Mutating a nanobody against a universal stress protein

The target is a universal stress protein from Alphaproteobacteria, or possibly one domain of it: MLKNIMCPIDGSDCSFRALQHAAQLAKHLNAQLTVLIVVEFVVGRKDTLVNWDKQTIQSMQDQANQIATAAGVLETNIIVEKSRDVSFTIVDCAIEKDMDLIVMGASGKGGFKSFMLGSISNDVVRKSACPVTIVH

The starting binder is a 119-residue nanobody: QVQLAETGGGLVQPGGARTLSCAASESINSFKMIGWYRQAPGKPRELVAEINVRGMERYGDSLKGRFTISRDNAANTVNLQMNNLAPEDTALYYCNAESADEDGIYEYWGQGTQVTVSS

The predicted pose of the binder on its target:
């Protein structure tokens, strides 16, 4: 019985398609939806963001809320985490929040052609303690 | 200011074992992440092992399962058990910790302890 669904996003089209899928599942199953944004930093360089600024993070939050609302999800939890390792943080967050399912895109902003998983999604699939759904 | 102190370094024969210990001036359970990095001469610093507040462990790719990280809450230390040591494991080993509060993420380094594996 799936009650808690987590969807990590990075702002790519693939990640938003994954969120759309996760929101539809959450609505259909009456499950809680959690969106996870992970901001990567390099060890030894405090307060240095690798890939996003505050406006970009806010835009992702706004779009995530729009996607969830459009699917009929009434309440969506959005978490922003700073991390040294994105895949480790996704897996750790799913354990901490007692997630039943991770729904994520096959590729991120780097983009990969059809049959290939991105490095992050591949790591999450290998390391996850709960089921993972990959969305192309 | 958080202080980290490494002990347990020294000279080791090939195939030998050694345990490094990192003592912290604060509770080791107050860190989001704590663990070990190493740097051999002329090489970049690399992850050896680290452990988070929930006990999840992460290891560097080159270790082939020979190293194990653990917490010792009674001693307030984070320990690195190193087995089957080889000359390529010769390096300065640093304790590293990450903490976070409402203002940001903070990173702490020890001064390091030398492990030398004779060839």
């Amino acid at each position: 019985m799936l009650k808690n669904i987590m969807c990590p996003i990075d702002g790519s089209d693939c990640s938003f398609r994954a969120l759309q899928h996760a929101a539809q599942l959450a609505k259909h199953l009456n499950a809680q939806l959690t969106v996870l944004i992970v901001v990567e930093f390099v060890v030894g360089r405090k307060d240095t963001l690798v890939n996003w600024d505050k406006q970009t993070i806010q835009s992702m939050q706004d779009q995530a809320n729009q996607i969830a609302t459009a699917a009929g999800v009434l309440e969506t939890n959005i978490i922003v985490e700073k991390s040294r390792d994105v895949s480790f943080t996704i897996v750790d967050c799913a354990i901490e929040k007692d997630m039943d399912l991770i729904v994520m895109g096959a590729s991120g902003k780097g983009g990969f052609k059809s049959f290939m998983l991105g490095s992050i999604s591949n790591d999450v699939v290998r390391k996850s303690a709960c089921p993972v759904t990959i969305v192309h | 200011q958080v202080q980290l102190a490494e002990t347990g370094g020294g000279l080791v024969q090939p195939g030998g074992a050694r345990t490094l210990s990192c003592a912290a001036s604060e509770s080791i359970n107050s860190f989001k992440m704590i663990g070990w990095y190493r740097q051999a001469p002329g090489k970049p610093r690399e992850l050896v092992a680290e452990i988070n507040v929930r006990g999840m462990e992460r290891y560097g790719d080159s270790l082939k399962g020979r190293f194990t990280i653990s917490r010792d809450n009674a001693a307030n230390t984070v320990n690195l058990q190193m087995n089957n040591l080889a000359p390529e494991d010769t390096a300065l080993y640093y304790c590293n910790a990450e903490s976070a509060d409402e203002d940001g993420i903070y990173e702490y380094w020890g001064q390091g302890t030398q492990v030398t594996v004779s060839s």

The site spans a target loop carrying F41, V43 and G44, a charged stretch with E81, K82, R84 and D85, and a helix presenting F88, D92 and E96. Numbering is sequential along each chain and follows no antibody scheme. All structures and binding outcomes here are predicted, not measured. Each variant is built on the template, meaning the best design so far, and compared with it.

1. Does K32→R + Y106→F improve, impair or maintain binding? It likely maintains it, and the template stays. In CDR1, arginine reproduces the lysine's salt bridge to target E81 and its hydrogen bond to the backbone of target K82. In CDR3, Y106 only grazes target K46, so little seems lost when phenylalanine finds no steady partner.

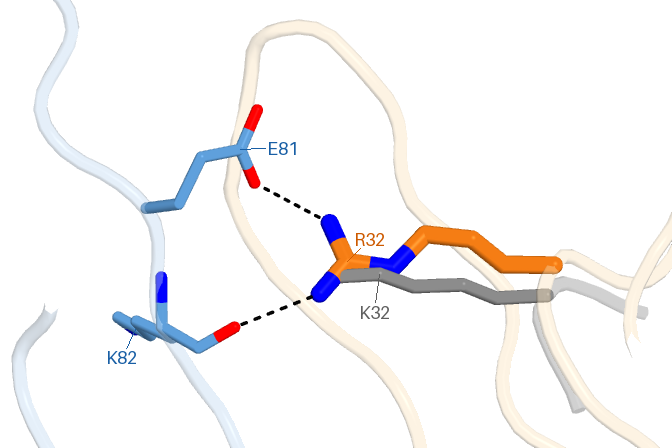
K32→R beside target E81 and K82, with the old side chain gray, the new one orange and target residues blue. Throughout, dashed lines are the polar contacts of just the one model drawn; only those that persist from model to model count as bonds in the text.

2. Should N52→V + Y106→N go into the affinity-maturation round? No; the pair is predicted to undermine binding severely. N52 in CDR2 rests against target F88 and hydrogen-bonds to target D92, a bond that valine's side chain cannot make. That loss is a plausible cause, but the variant cannot be placed reliably on the target, and the mutation at 106 may contribute.

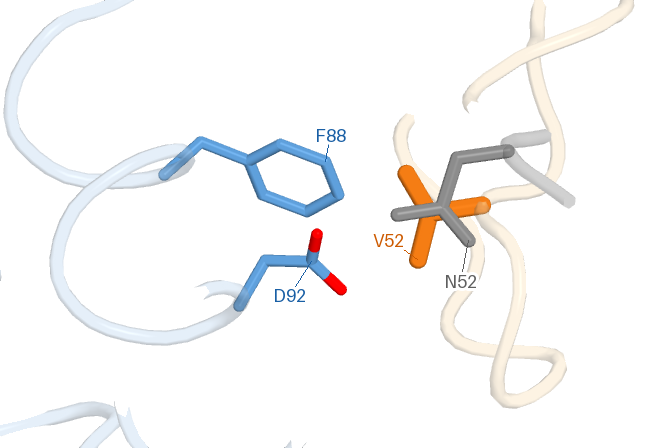
N52→V with target F88 and D92.

3. Does the E57→D variant lose or gain affinity relative to the template? Neither is predicted, so E57 stays. This CDR2 residue only brushes target F88 with either side chain, which suggests that the length of the acid matters little.

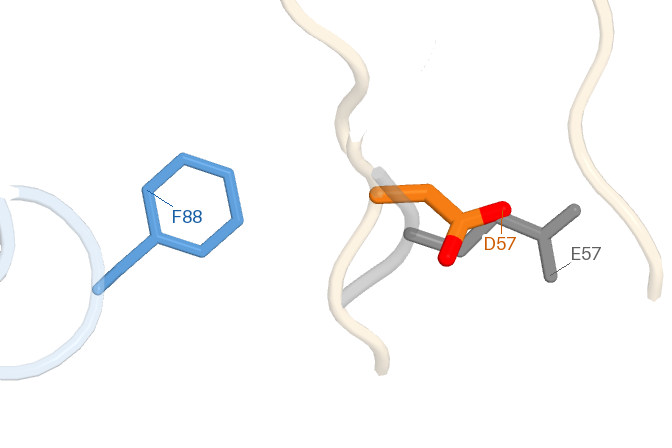
E57→D near target F88.

4. Would you expect M56→H to improve, impair or maintain binding? It likely impairs it greatly. M56 in CDR2 lies against F88 and D92 on the target helix, whereas the histidine variant yields no dependable model of the complex. A rigid, more polar ring is probably a poor substitute for a flexible, nonpolar chain that can follow the helix surface.

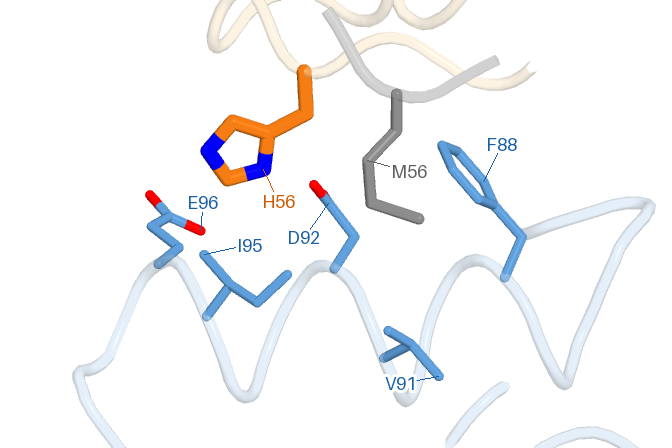
M56→H with target F88, V91, D92, I95 and E96.

5. Is I105→V worth carrying forward? It is optional; predicted binding is about the same, and the template keeps isoleucine. Both branched side chains at this CDR3 position contact target F41 and K82, so the extra carbon appears dispensable.

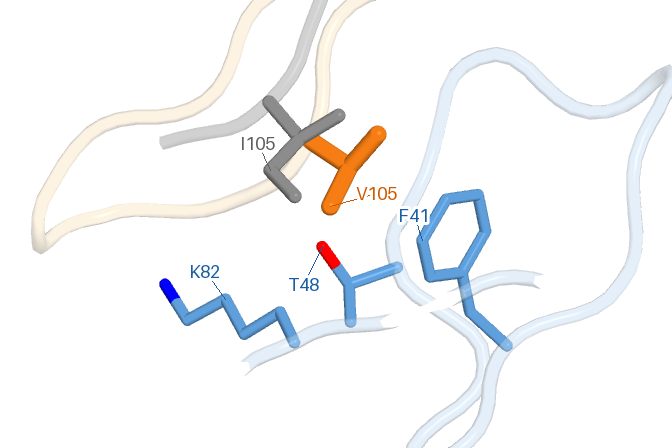
I105→V among target F41, T48 and K82.

6. Is affinity lost or gained with N96→Y? A gain is predicted, and this variant becomes the template. CDR3 position 96 trades a hydrogen bond to target R84 for packing against target V43. Covering that nonpolar side chain with a ring may outweigh two apparent costs: binder E107 loses its salt bridge to R84, and binder R58 now sits close to that same positive charge.

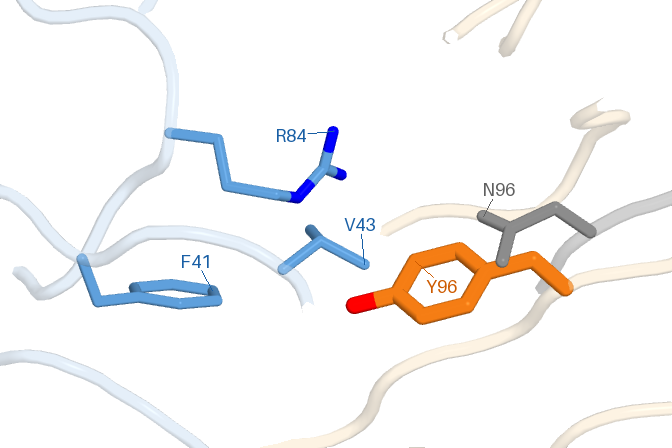
N96→Y with target F41, V43 and R84.

7. What does N52→M + E98→Y do to binding? It likely impairs it badly, so neither mutation is kept. M52 touches target F88 and D92 but gives up the hydrogen bond to D92. In CDR3, Y98 lies against target F41 and R84, without the glutamate's salt bridge to R84. Binder K32 also loses its bond to the target K82 backbone. New packing, including binder M56 on target V91 and binder A100 on target K82, apparently cannot compensate, though the blame cannot be assigned to either mutation alone.

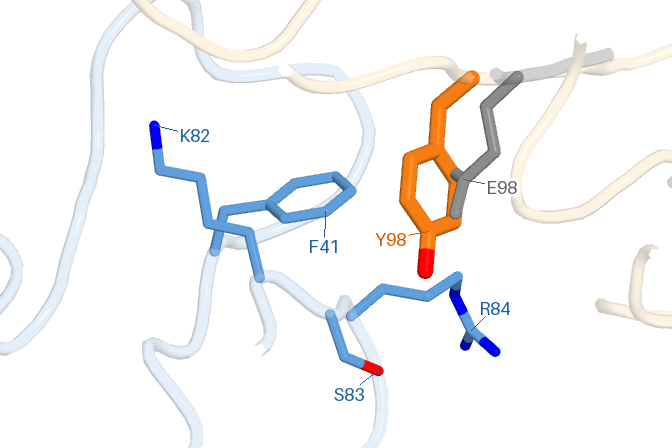
E98→Y with target F41, K82, S83 and R84.

8. Should E98→F + E107→Q be taken forward? Yes; the pair is predicted to boost binding and joins Y96 in the template. F98 exchanges the glutamate's contacts with target R84 for packing against target F41. In CDR3, E107 only skims the target loop, while Q107 meets F41 and hydrogen-bonds to the backbone of G44 and R45. Binder A100 gains contact with target K82 as binder K32 loses its hydrogen bond there. A closer fit around F41 may explain the result, with the credit going to the pair.

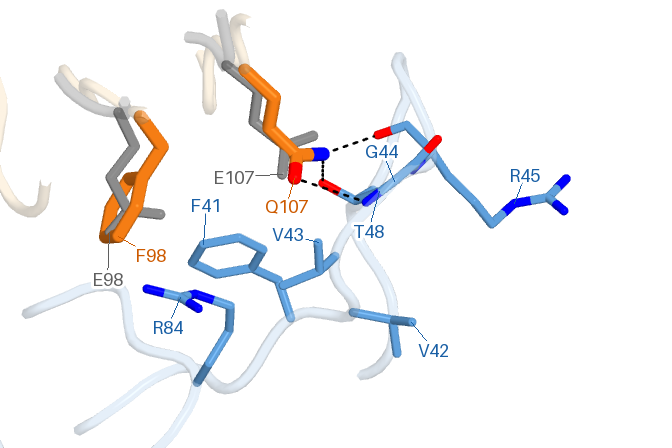
E98→F + E107→Q with target F41, V43, G44, R45 and R84.

9. Does Q107→Y raise or lower affinity? It is predicted to lower it sharply, and Q107 stays. Tyrosine contacts target F41 and V43 but drops the hydrogen bonds to the loop backbone, and the binder's framework Y37 loses contact with V43. Although binder Y96 now packs against and hydrogen-bonds to target R84, the bulky ring at 107 may disturb how the loop is seated.

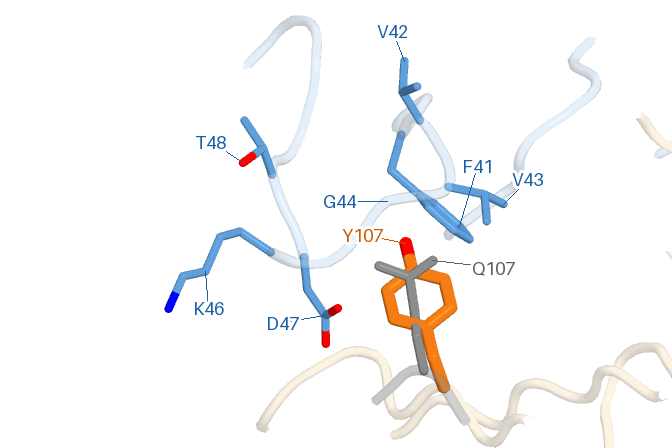
Q107→Y beside target F41, V43, G44 and T48.

10. Does Y96→N + A100→S improve, impair or maintain binding? It likely improves it, and both mutations enter the template. N96 gives up target V43 and recovers its hydrogen bond to target R84, while CDR3 residue 100 still rests on target K82. Binder I105 reaches target T48 and binder R58 no longer crowds R84, though binder Q107 loses its bond to target G44. The best residue at 96 may depend on its neighbors: with the acids at 98 and 107 gone, a polar partner for R84 could be worth more. The serine may also contribute.

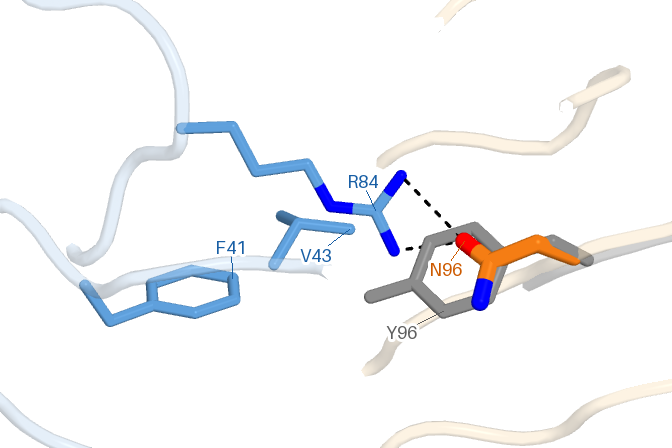
Y96→N with target F41, V43 and R84.

11. Does R54→K + E102→I belong in the maturation round? No; it is predicted to weaken binding greatly. R54 in CDR2 forms salt bridges with both D92 and E96 of the target, whereas lysine keeps only E96. CDR3 residue 102 stays marginal, near target K54. Contacts also shift elsewhere, with binder I105 leaving target T48 and forming a backbone hydrogen bond with target V50. Losing arginine's broad charged group is the likelier cause, although it is not tested alone.

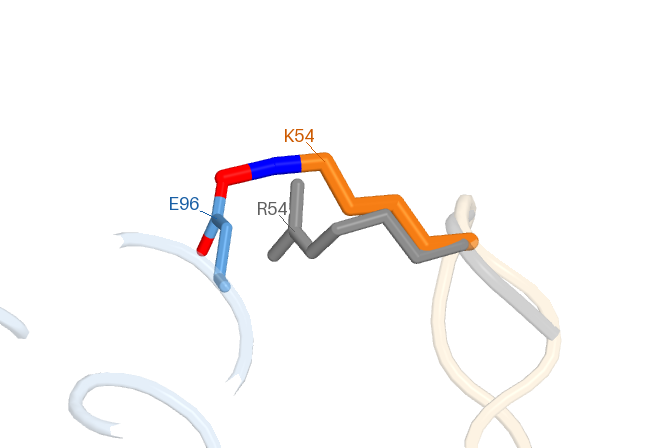
R54→K near target E96, with the old binder laid onto the new pose.

12. Does the I105→V + Q107→E variant lose or gain affinity? Neither is expected, and the template stands. V105 keeps target F41 and K82 but loses T48. E107 exchanges target F41 for contact with V43, a hydrogen bond to the G44 backbone and a salt bridge to R84. These trades seem to balance, hinting that F98 matters more than Q107 in variant 8.

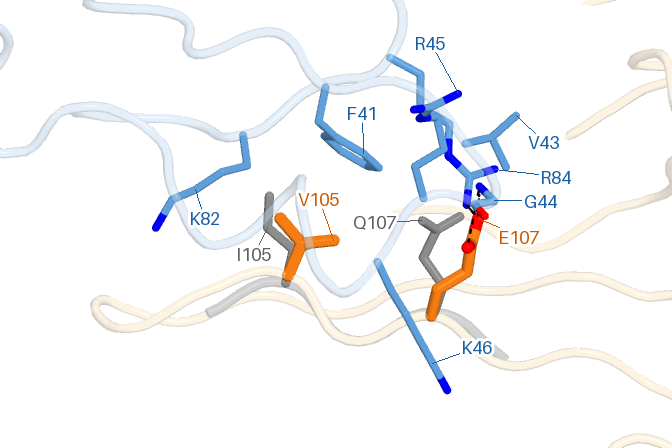
I105→V + Q107→E with target F41, V43, G44, K82 and R84.

13. How would you expect M33→L to affect binding? It likely impairs it, so M33 remains. This CDR1 methionine sits against target F88, while leucine makes only glancing contact with F88 and R84. Both are nonpolar, so the difference probably lies in methionine's longer, unbranched reach.

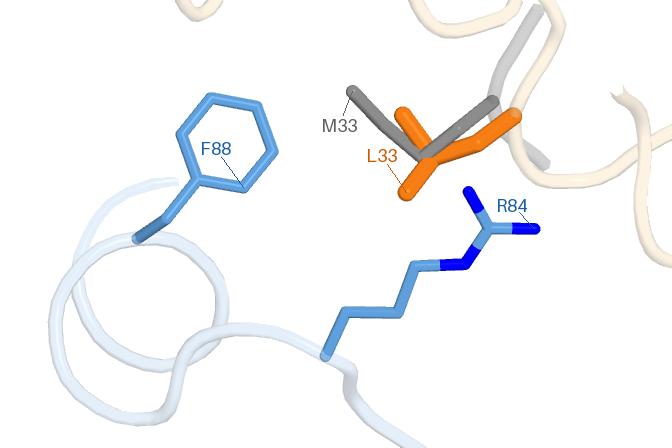
M33→L beside target R84 and F88.

14. Should F98→Q + E102→Q be adopted? No; modeled binding is far weaker. F98 lies against target F41 and R84, which glutamine scarcely reaches. Binder N96, S100 and I105 also lose their respective contacts with target R84, K82 and T48. Since residue 102 is peripheral before and after, removal of the ring is the more plausible cause, though the pair cannot prove it.

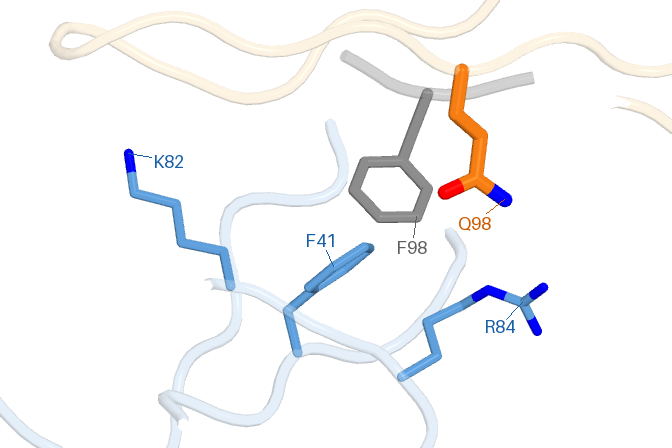
F98→Q with target F41, K82 and R84.

15. Which way does affinity move with N96→D + I105→F? It is predicted to fall steeply, and the template is unchanged. D96 turns the hydrogen bond with target R84 into a salt bridge. F105 keeps target F41 and K82 but loses T48, and binder Q107 comes away from F41. The larger ring may fit poorly, or shielding the new charge from water may cost more than the salt bridge returns.

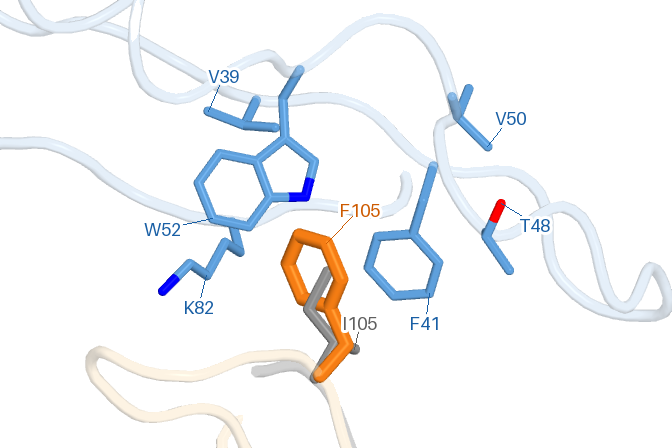
I105→F among target V39, F41, T48, V50, W52 and K82.

16. Does N96→Q improve, impair or maintain binding? It likely impairs it, and N96 stays. Glutamine still hydrogen-bonds to target R84, but binder I105 loses target T48. The longer side chain may nudge CDR3, though the contacts explain little here.

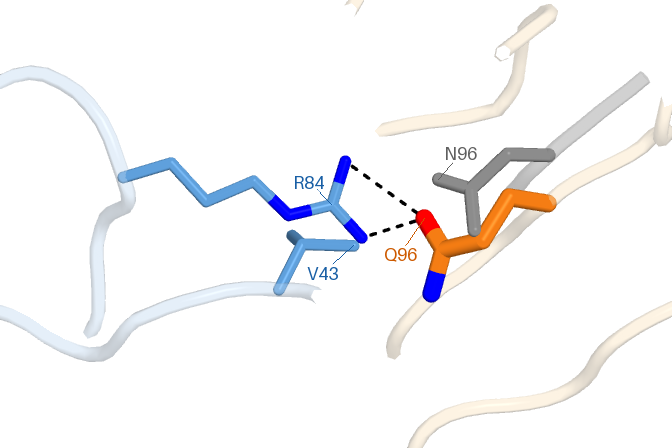
N96→Q with target V43 and R84.

The best design carries E98→F + A100→S + E107→Q, has a confidently modeled interface, and is predicted to bind far better than the start: QVQLAETGGGLVQPGGARTLSCAASESINSFKMIGWYRQAPGKPRELVAEINVRGMERYGDSLKGRFTISRDNAANTVNLQMNNLAPEDTALYYCNAFSSDEDGIYQYWGQGTQVTVSS

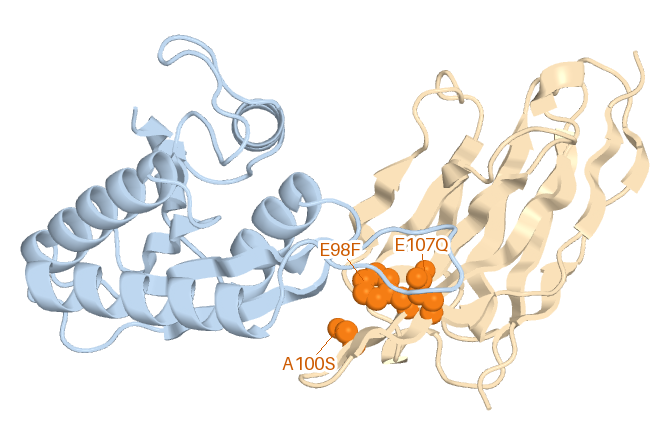
The whole final complex, with the target pale blue, the binder pale orange and side chains that differ from the start as orange spheres.

Against the target helix, the predictions favor flexible methionines at binder positions 33 and 56 to cover F88, an asparagine at 52 to hydrogen-bond with D92, and an arginine at 54 to span D92 and E96. Along the charged stretch, lysine or arginine at binder 32 appears to suit target E81. Binder E50 and R58 pair with target R84 and D85, and binder Y37 and W109 cover target V43, though none of these four is varied.

Around target F41 and R84, the favored CDR3 combines phenylalanine at 98 with asparagine at 96 and serine at 100, a branched aliphatic residue at 105, and glutamine or glutamate at 107. The predictions argue against leucine at 33, histidine at 56, glutamine at 96 and tyrosine at 107. On the less direct evidence of paired mutations, they also discourage nonpolar residues at 52, lysine at 54, glutamine at 98, and aspartate at 96 together with phenylalanine at 105.